The target is the endolytic peptidoglycan transglycosylase RlpA from Alphaproteobacteria, possibly just one domain of it. Its binding site is mostly loops, with small contributions from strands and a helix, and mixes aromatic, polar and charged side chains.

Target sequence: MNRICGVMTILALTTAPALAHHASRHSSRHASHDASHDASRHAEASQGFTANASFYGGGPRRYEPNSHTANGELFNMWDMTAAHRTLPMGTRLRLTYAGRSVVVRINDRGPAAWTGRSLDVSRGAATQLGLIERGTGQVRVEVIGKS

Starting binder, a 126-residue nanobody: QVQLQESGGGLVMTGGSLRLSCAVSGRTLSTFITAWFRQAPGKEREFVSGMSATGRTTYSADSVKDRFTISRDKTKNTVYLQMNSLKPEDTAVYYCAAAEARARFRLDDEDEFDYWGQGTQVTVSS

A model of the two together, with the target as the first chain:
Amino acid sequence: MNRICGVMTILALTTAPALAHHASRHSSRHASHDASHDASRHAEASQGFTANASFYGGGPRRYEPNSHTANGELFNMWDMTAAHRTLPMGTRLRLTYAGRSVVVRINDRGPAAWTGRSLDVSRGAATQLGLIERGTGQVRVEVIGKS
Amino acid sequence: QVQLQESGGGLVMTGGSLRLSCAVSGRTLSTFITAWFRQAPGKEREFVSGMSATGRTTYSADSVKDRFTISRDKTKNTVYLQMNSLKPEDTAVYYCAAAEARARFRLDDEDEFDYWGQGTQVTVSS
Repeated sequence: MNRICGVMTILALTTAPALAHHASRHSSRHASHDASHDASRHAEASQGFTANASFYGGGPRRYEPNSHTANGELFNMWDMTAAHRTLPMGTRLRLTYAGRSVVVRINDRGPAAWTGRSLDVSRGAATQLGLIERGTGQVRVEVIGKS
Repeated sequence: QVQLQESGGGLVMTGGSLRLSCAVSGRTLSTFITAWFRQAPGKEREFVSGMSATGRTTYSADSVKDRFTISRDKTKNTVYLQMNSLKPEDTAVYYCAAAEARARFRLDDEDEFDYWGQGTQVTVSS
């Protein structure tokens, strides 16, 4: 049986409305921001890093030749998805760029290491992040789920 | 381990044809994007033709697109380059290349490819 992206992990059920998330984030982030990982070093190391990112979707066939991503899904550039060389398929990431955030799911591989990038996001994700005009950028990445 | 082995090179007269083969071992072709590159003496290696993992998308350099066709036989796990109407300018070592399929992939960029054969010489005489 294929691993299913956990409905339990997105447990929007556990996140109260956006307002509760913000207030709960403040109190639980201050208390649990570094408490869930104890030391602030552990919280930063285990959940956040910066990636040089770009985007794909809607490009020429010679640069987007496959209709499917590396995990076998049909690629839809408007889905909130991303490519990474090594993160497990299905990993969910919160991405932050220039004050905007999205959640993406890893469903693809790449970009190649020689590019100097470690993350490529779908055009849909890049649009929400405001990354389209620059084409590339430094994106803060937080792992928020693993299946 | 994934290995690529080219064959089918040789000497041919201008206007003639050759078919190059690239036998892939270690993994099924359906997991790979594949391409042919070539390098003439004293020149940089250049893209010739490439193919998506499903085989449905192909792309060839302008200099060869009307004369060369990339294809494959999944039962033999082999990629081909059919070269027709050969010219002296086509003289080169031809290389087969492969990489894991993914949606974003620059077919004409040799740096995208992880696996390479040793090459086969094609010489087109006048």

Residues are numbered sequentially along each chain, not by an antibody scheme. Every structure and binding outcome here is computed rather than measured. Each round modifies the incumbent, the best design so far.

## Round 1: Asp109Trp

Against the target, the Asp109Trp variant is predicted to perform on par with the incumbent. The new indole in CDR3 keeps the contact with target Trp114 and also reaches target Arg3. Elsewhere, binder Thr57 and Asp111 lose hydrogen bonds and Ala103 slips off target Tyr56, which may cancel the gain. The starting design stays.

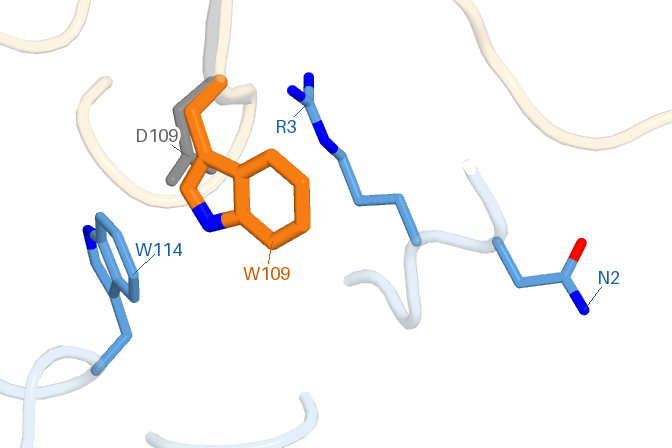
Asp109Trp near target Arg3 and Trp114, superposed, with the old side chain gray, the new one orange and target residues blue. The close-ups each come from a single predicted structure, whose polar contacts are dashed; the text goes by what most predictions agree on, which may be fewer bonds.

## Round 2: Arg102Lys

In this binder, Arg102Lys sharply reduces predicted binding and is dropped. The CDR3 arginine lies against target Arg109 and Gly110, while its backbone hydrogen-bonds to target Asn66. Lysine keeps the charge yet yields no reliable complex, suggesting that the flat guanidinium group matters.

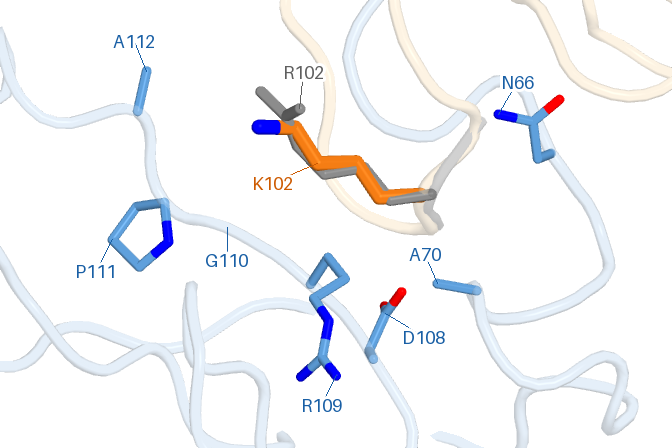
Arg102Lys overlaid on the earlier pose, near target Asn66, Arg109 and Gly110.

## Round 3: Ser52Gly, Ala103Phe, Arg106Lys

Predicted binding after Ser52Gly, Ala103Phe and Arg106Lys is far worse than the incumbent's, with no convincing placement. In the incumbent, CDR2 Ser52 touches target Pro65 and CDR3 Arg106 rests on target Tyr63. Binder Ala103 nestles among target Tyr56, Thr69 and Phe75, where a phenyl ring may not fit. The effects cannot be separated, and all three are discarded.

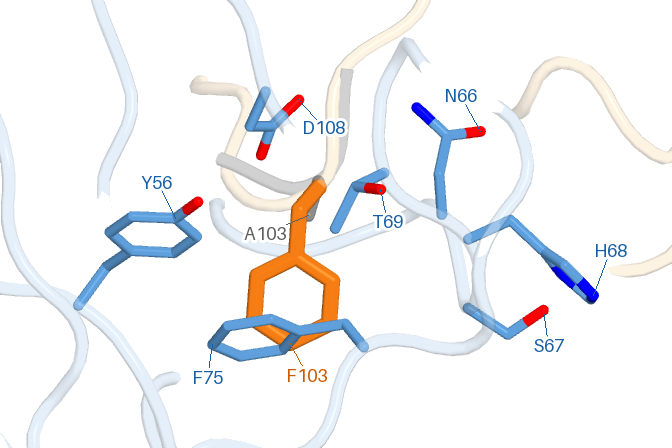
Ala103Phe overlaid on the earlier pose, among target Tyr56, Thr69 and Phe75.

## Round 4: Ile33Arg, Phe105Trp, Leu107Thr

The variant with Ile33Arg, Phe105Trp and Leu107Thr is predicted to perform far worse than the incumbent and is set aside. CDR1 Ile33 normally meets target Asn66. CDR3 Phe105 and Leu107 cover target Pro65 and pair backbone to backbone with target Tyr63 and Arg62, respectively. Added charge, extra bulk or a shorter polar side chain could each disturb this fit, but no dependable pose emerges to tell them apart.

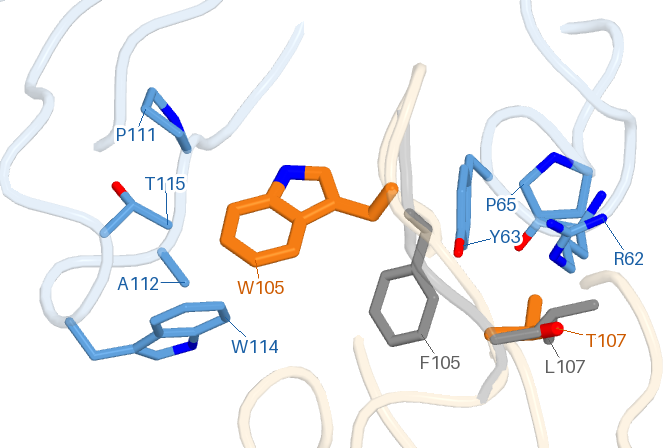
Phe105Trp and Leu107Thr overlaid on the earlier pose, near target Arg62, Tyr63 and Pro65.

## Round 5: Ile33Ala, Ala53Leu, Asp111Glu

Together, Ile33Ala, Ala53Leu and Asp111Glu greatly reduce predicted binding, and none is kept. The incumbent meets target Asn66 with the Ile33 side chain and the backbone of CDR2 Ala53, while CDR3 Asp111 engages target Trp114. Reshaping two neighbors of Asn66 may be disruptive, though the variant's pose is too uncertain to assign a cause.

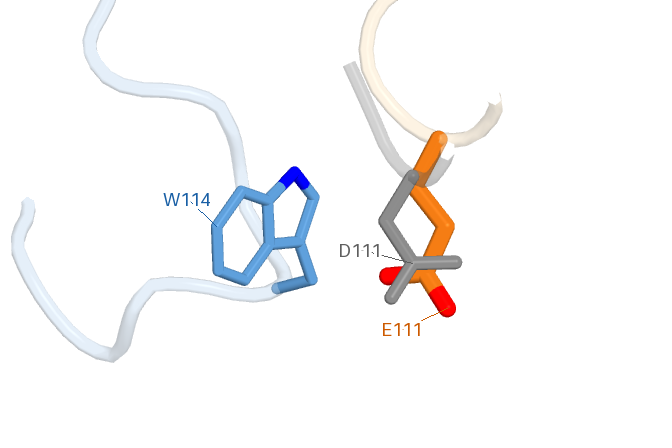
Asp111Glu beside target Trp114.

## Round 6: Asp108Phe

Modelled binding after Asp108Phe is far worse than the incumbent's, so the aspartate stays. This CDR3 residue forms a salt bridge with target Arg62, and the variant finds no reliable pose. Phenylalanine cannot form that bridge, and it also removes any support the carboxylate gives the binder's own loop.

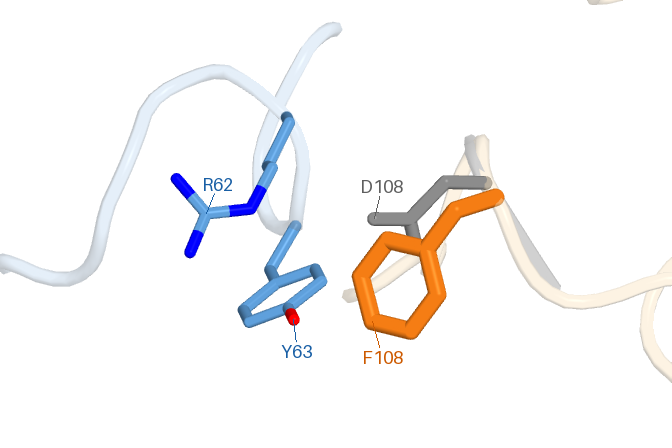
Asp108Phe overlaid on the earlier pose, near target Arg62 and Tyr63.

## Round 7: Tyr59Asn

Against the target, the Tyr59Asn variant is predicted to do far worse than the incumbent and is rejected. The CDR2 tyrosine lies against target Arg62, and with asparagine no credible complex forms. Aromatic rings make good partners for arginine, and a short amide probably offers too little surface.

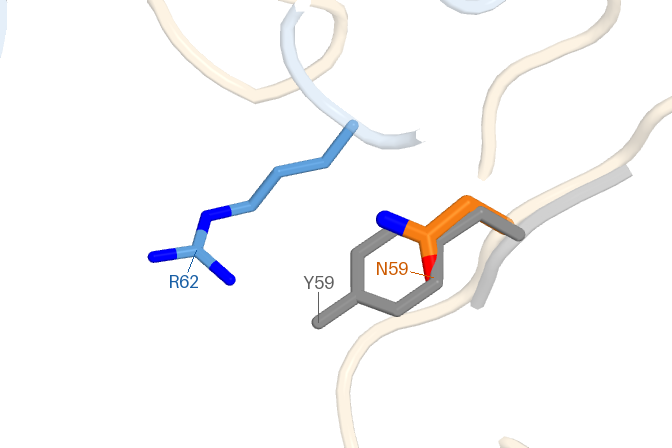
Tyr59Asn beside target Arg62.

## Round 8: Ser52Ala, Asp109Glu

In this binder, Ser52Ala with Asp109Glu boosts predicted binding, making a new incumbent. Binder position 52 still touches target Pro65, and position 109 still touches target Trp114. The pose shifts, costing binder Thr57 and Asp111 a hydrogen bond each. Alanine may suit the nonpolar proline ring and glutamate may reach the indole more easily, but this round cannot divide the credit.

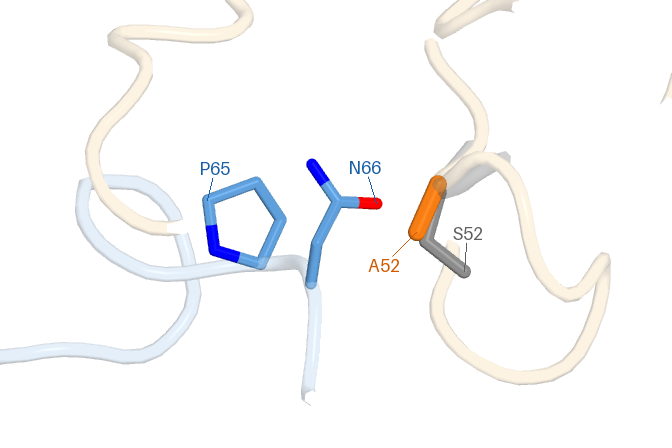
Ser52Ala near target Pro65 and Asn66.

## Round 9: Ala101Gly, Arg104Tyr, Phe113Tyr

Predicted binding after Ala101Gly, Arg104Tyr and Phe113Tyr is better than the incumbent's, and all three CDR3 substitutions carry forward. Binder Arg104 has a salt bridge with target Asp120 and a hydrogen bond to the target Phe55 backbone, but sits near the like charge of target Arg117. Tyrosine gives these up, keeps the contact with target Tyr56 and adds target Tyr63.

Aromatic packing and relief of repulsion plausibly help, although no substitution is isolated. Binder position 101 only grazes target Asn66 and Ala70 before and after, and position 113 makes no lasting contact.

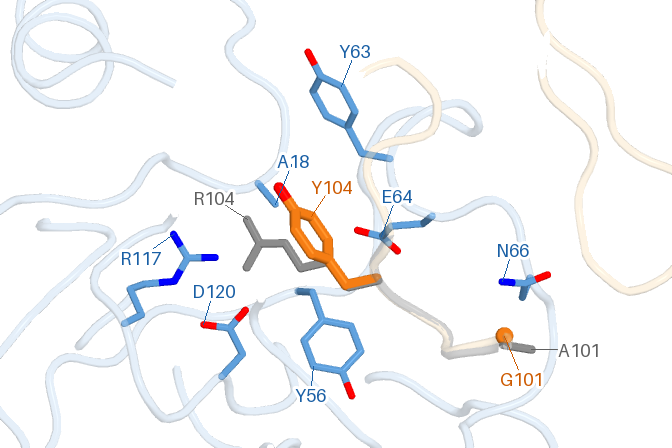
Arg104Tyr and Ala101Gly, with target Tyr56, Tyr63, Asn66, Arg117 and Asp120.

## Round 10: Tyr59Ser, Leu107Thr

The variant with Tyr59Ser and Leu107Thr is expected to perform far worse than the incumbent and goes no further. Binder Ser59 loses hold of target Arg62. Binder Thr107 hydrogen-bonds to the Arg62 backbone but gives up leucine's backbone pairing and its contact with target Pro65. Either loss could be responsible.

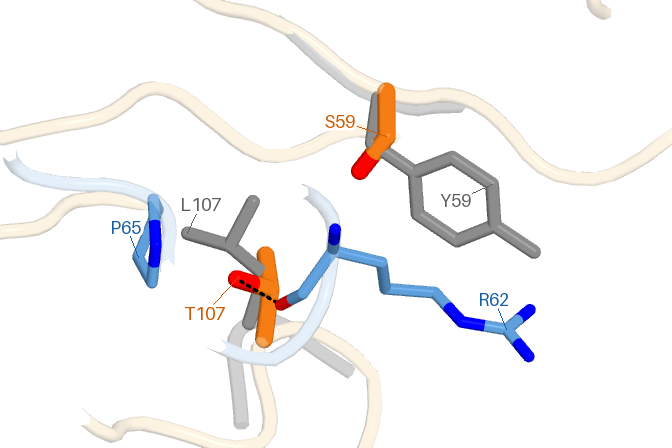
Leu107Thr and Tyr59Ser near target Arg62 and Pro65.

## Round 11: Asp108Asn

Asp108Asn strongly reduces predicted binding and is dropped. By now binder Asp108 has no salt bridge with target Arg62, and both it and asparagine merely brush target Tyr63, so the contacts do not explain the result. Since phenylalanine also fares badly here, the negative charge may matter for loop shape or longer-range attraction.

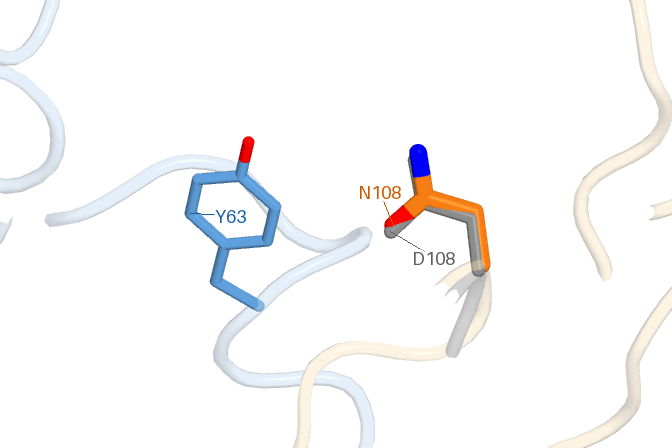
Asp108Asn beside target Tyr63.

## Round 12: Tyr59Phe

Computed binding after Tyr59Phe is on par with the incumbent's, and tyrosine stays. Either ring rests on target Arg62. Taken with the asparagine and serine variants, this suggests that the ring matters and the hydroxyl is dispensable.

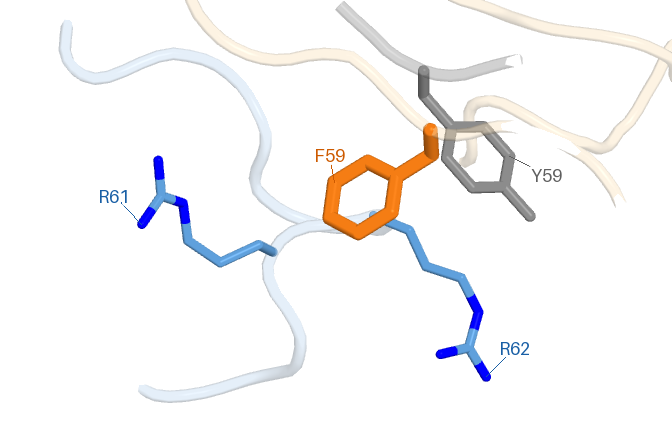
Tyr59Phe near target Arg61 and Arg62.

## Round 13: Glu109Asp

Against the target, the Glu109Asp variant is predicted to perform worse than the incumbent, so glutamate remains. The shorter side chain hardly reaches target Trp114, and binder Glu112 loses that contact too. Binder Asp108 regains its salt bridge with target Arg62, evidently without compensating. This reversal supports a contribution from glutamate's extra length in round 8.

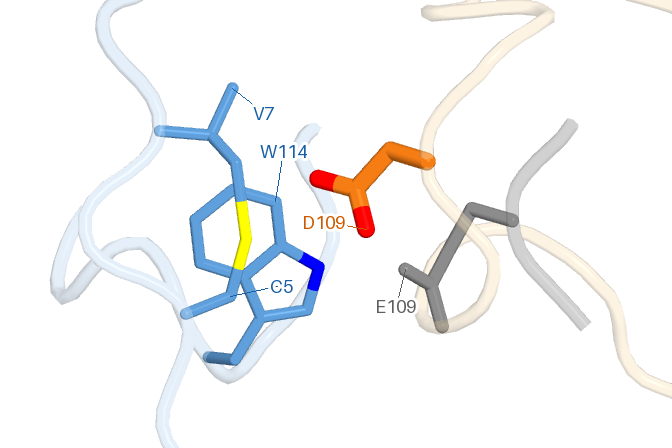
Glu109Asp near target Trp114.

## Round 14: Gly101Leu

In this binder, Gly101Leu sharply reduces predicted binding and is not kept. Leucine presses on target Ala70, and binder Ala103 gains a backbone hydrogen bond with target Arg109. However, binder Ile33 and Ala53 lose target Asn66, and Ala103 leaves target Thr69. The bulk seems to pry neighboring contacts apart.

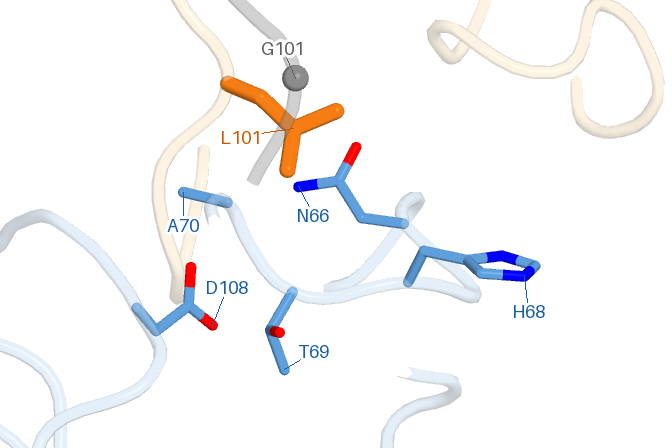
Gly101Leu near target Asn66, Thr69 and Ala70.

## Round 15: Arg56Gly

Predicted binding after Arg56Gly is better than the incumbent's, and the variant takes over. Neither residue at this CDR2 position contacts the target consistently, but nearby binder Thr54 gains hydrogen bonds to target Asn66 and Ser67. Glycine's backbone freedom may let the loop settle closer, and shedding a positive charge may help near an arginine-rich site.

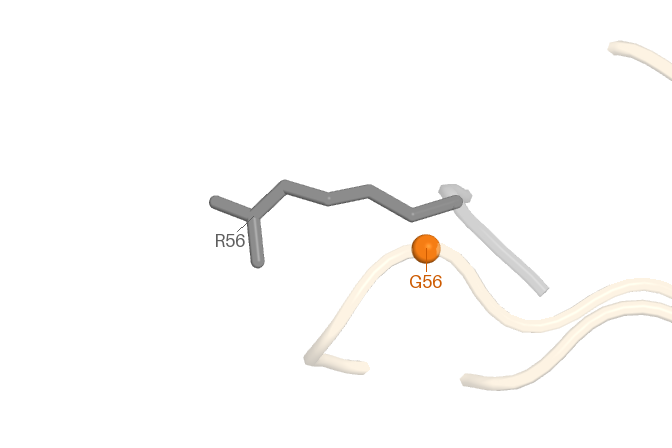
Arg56Gly, with no target residue close enough to be drawn.

## Round 16: Ile33Ala

The Ile33Ala variant is predicted to perform far worse than the incumbent, which stays. Alanine no longer reaches target Asn66, and binder Thr57 trades its hydrogen bond to target Arg61 for simple packing. Isoleucine's bulk appears to support this part of the interface, and its loss may also have contributed in round 5.

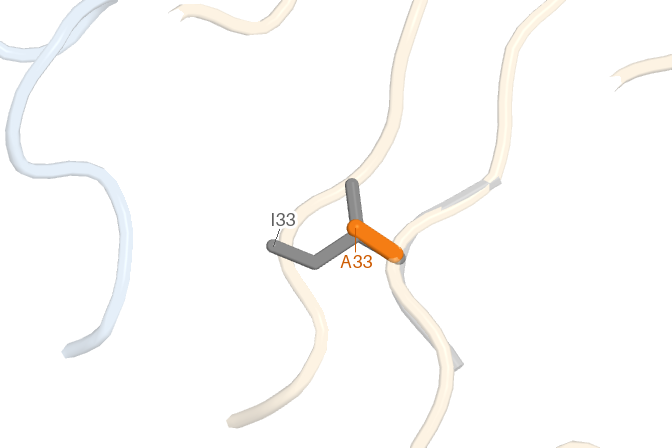
Ile33Ala with the old binder superposed on the new pose and no target residue close enough to be drawn.

## What the predictions favor

The best design is the round 15 variant, carrying Ser52Ala, Arg56Gly, Ala101Gly, Arg104Tyr, Asp109Glu and Phe113Tyr. It is predicted to bind far better than the start, with a confidently modelled interface.

Final sequence: QVQLQESGGGLVMTGGSLRLSCAVSGRTLSTFITAWFRQAPGKEREFVSGMAATGGTTYSADSVKDRFTISRDKTKNTVYLQMNSLKPEDTAVYYCAAAEGRAYFRLDEEDEYDYWGQGTQVTVSS

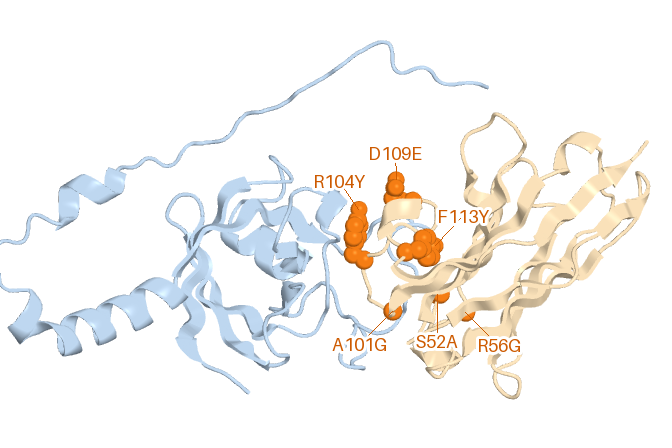
The final complex, with the target pale blue, the binder pale orange and side chains that differ from the start as orange spheres.

The target loop from Arg61 to His68 carries much of the interface. Along it, the predictions favor an aromatic ring at binder position 59 against target Arg62, isoleucine at 33 against target Asn66, and glycine at 56, with binder Thr54 hydrogen-bonding to target Ser67. Binder Ala52, Phe105 and Leu107 supply nonpolar cover for target Pro65, though none is tested alone.

Elsewhere in CDR3, the predictions favor a small residue at 101, arginine at 102 against target Arg109 and Gly110, aspartate at 108, and glutamate over aspartate at 109 against target Trp114. Binder Ala103 and Tyr104 fit the patch around target Tyr56, on evidence from combined substitutions only.

The changes to avoid are bulk at binder position 101, trimming Ile33, losing the ring at 59, and the seemingly conservative Arg102Lys and Asp108Asn.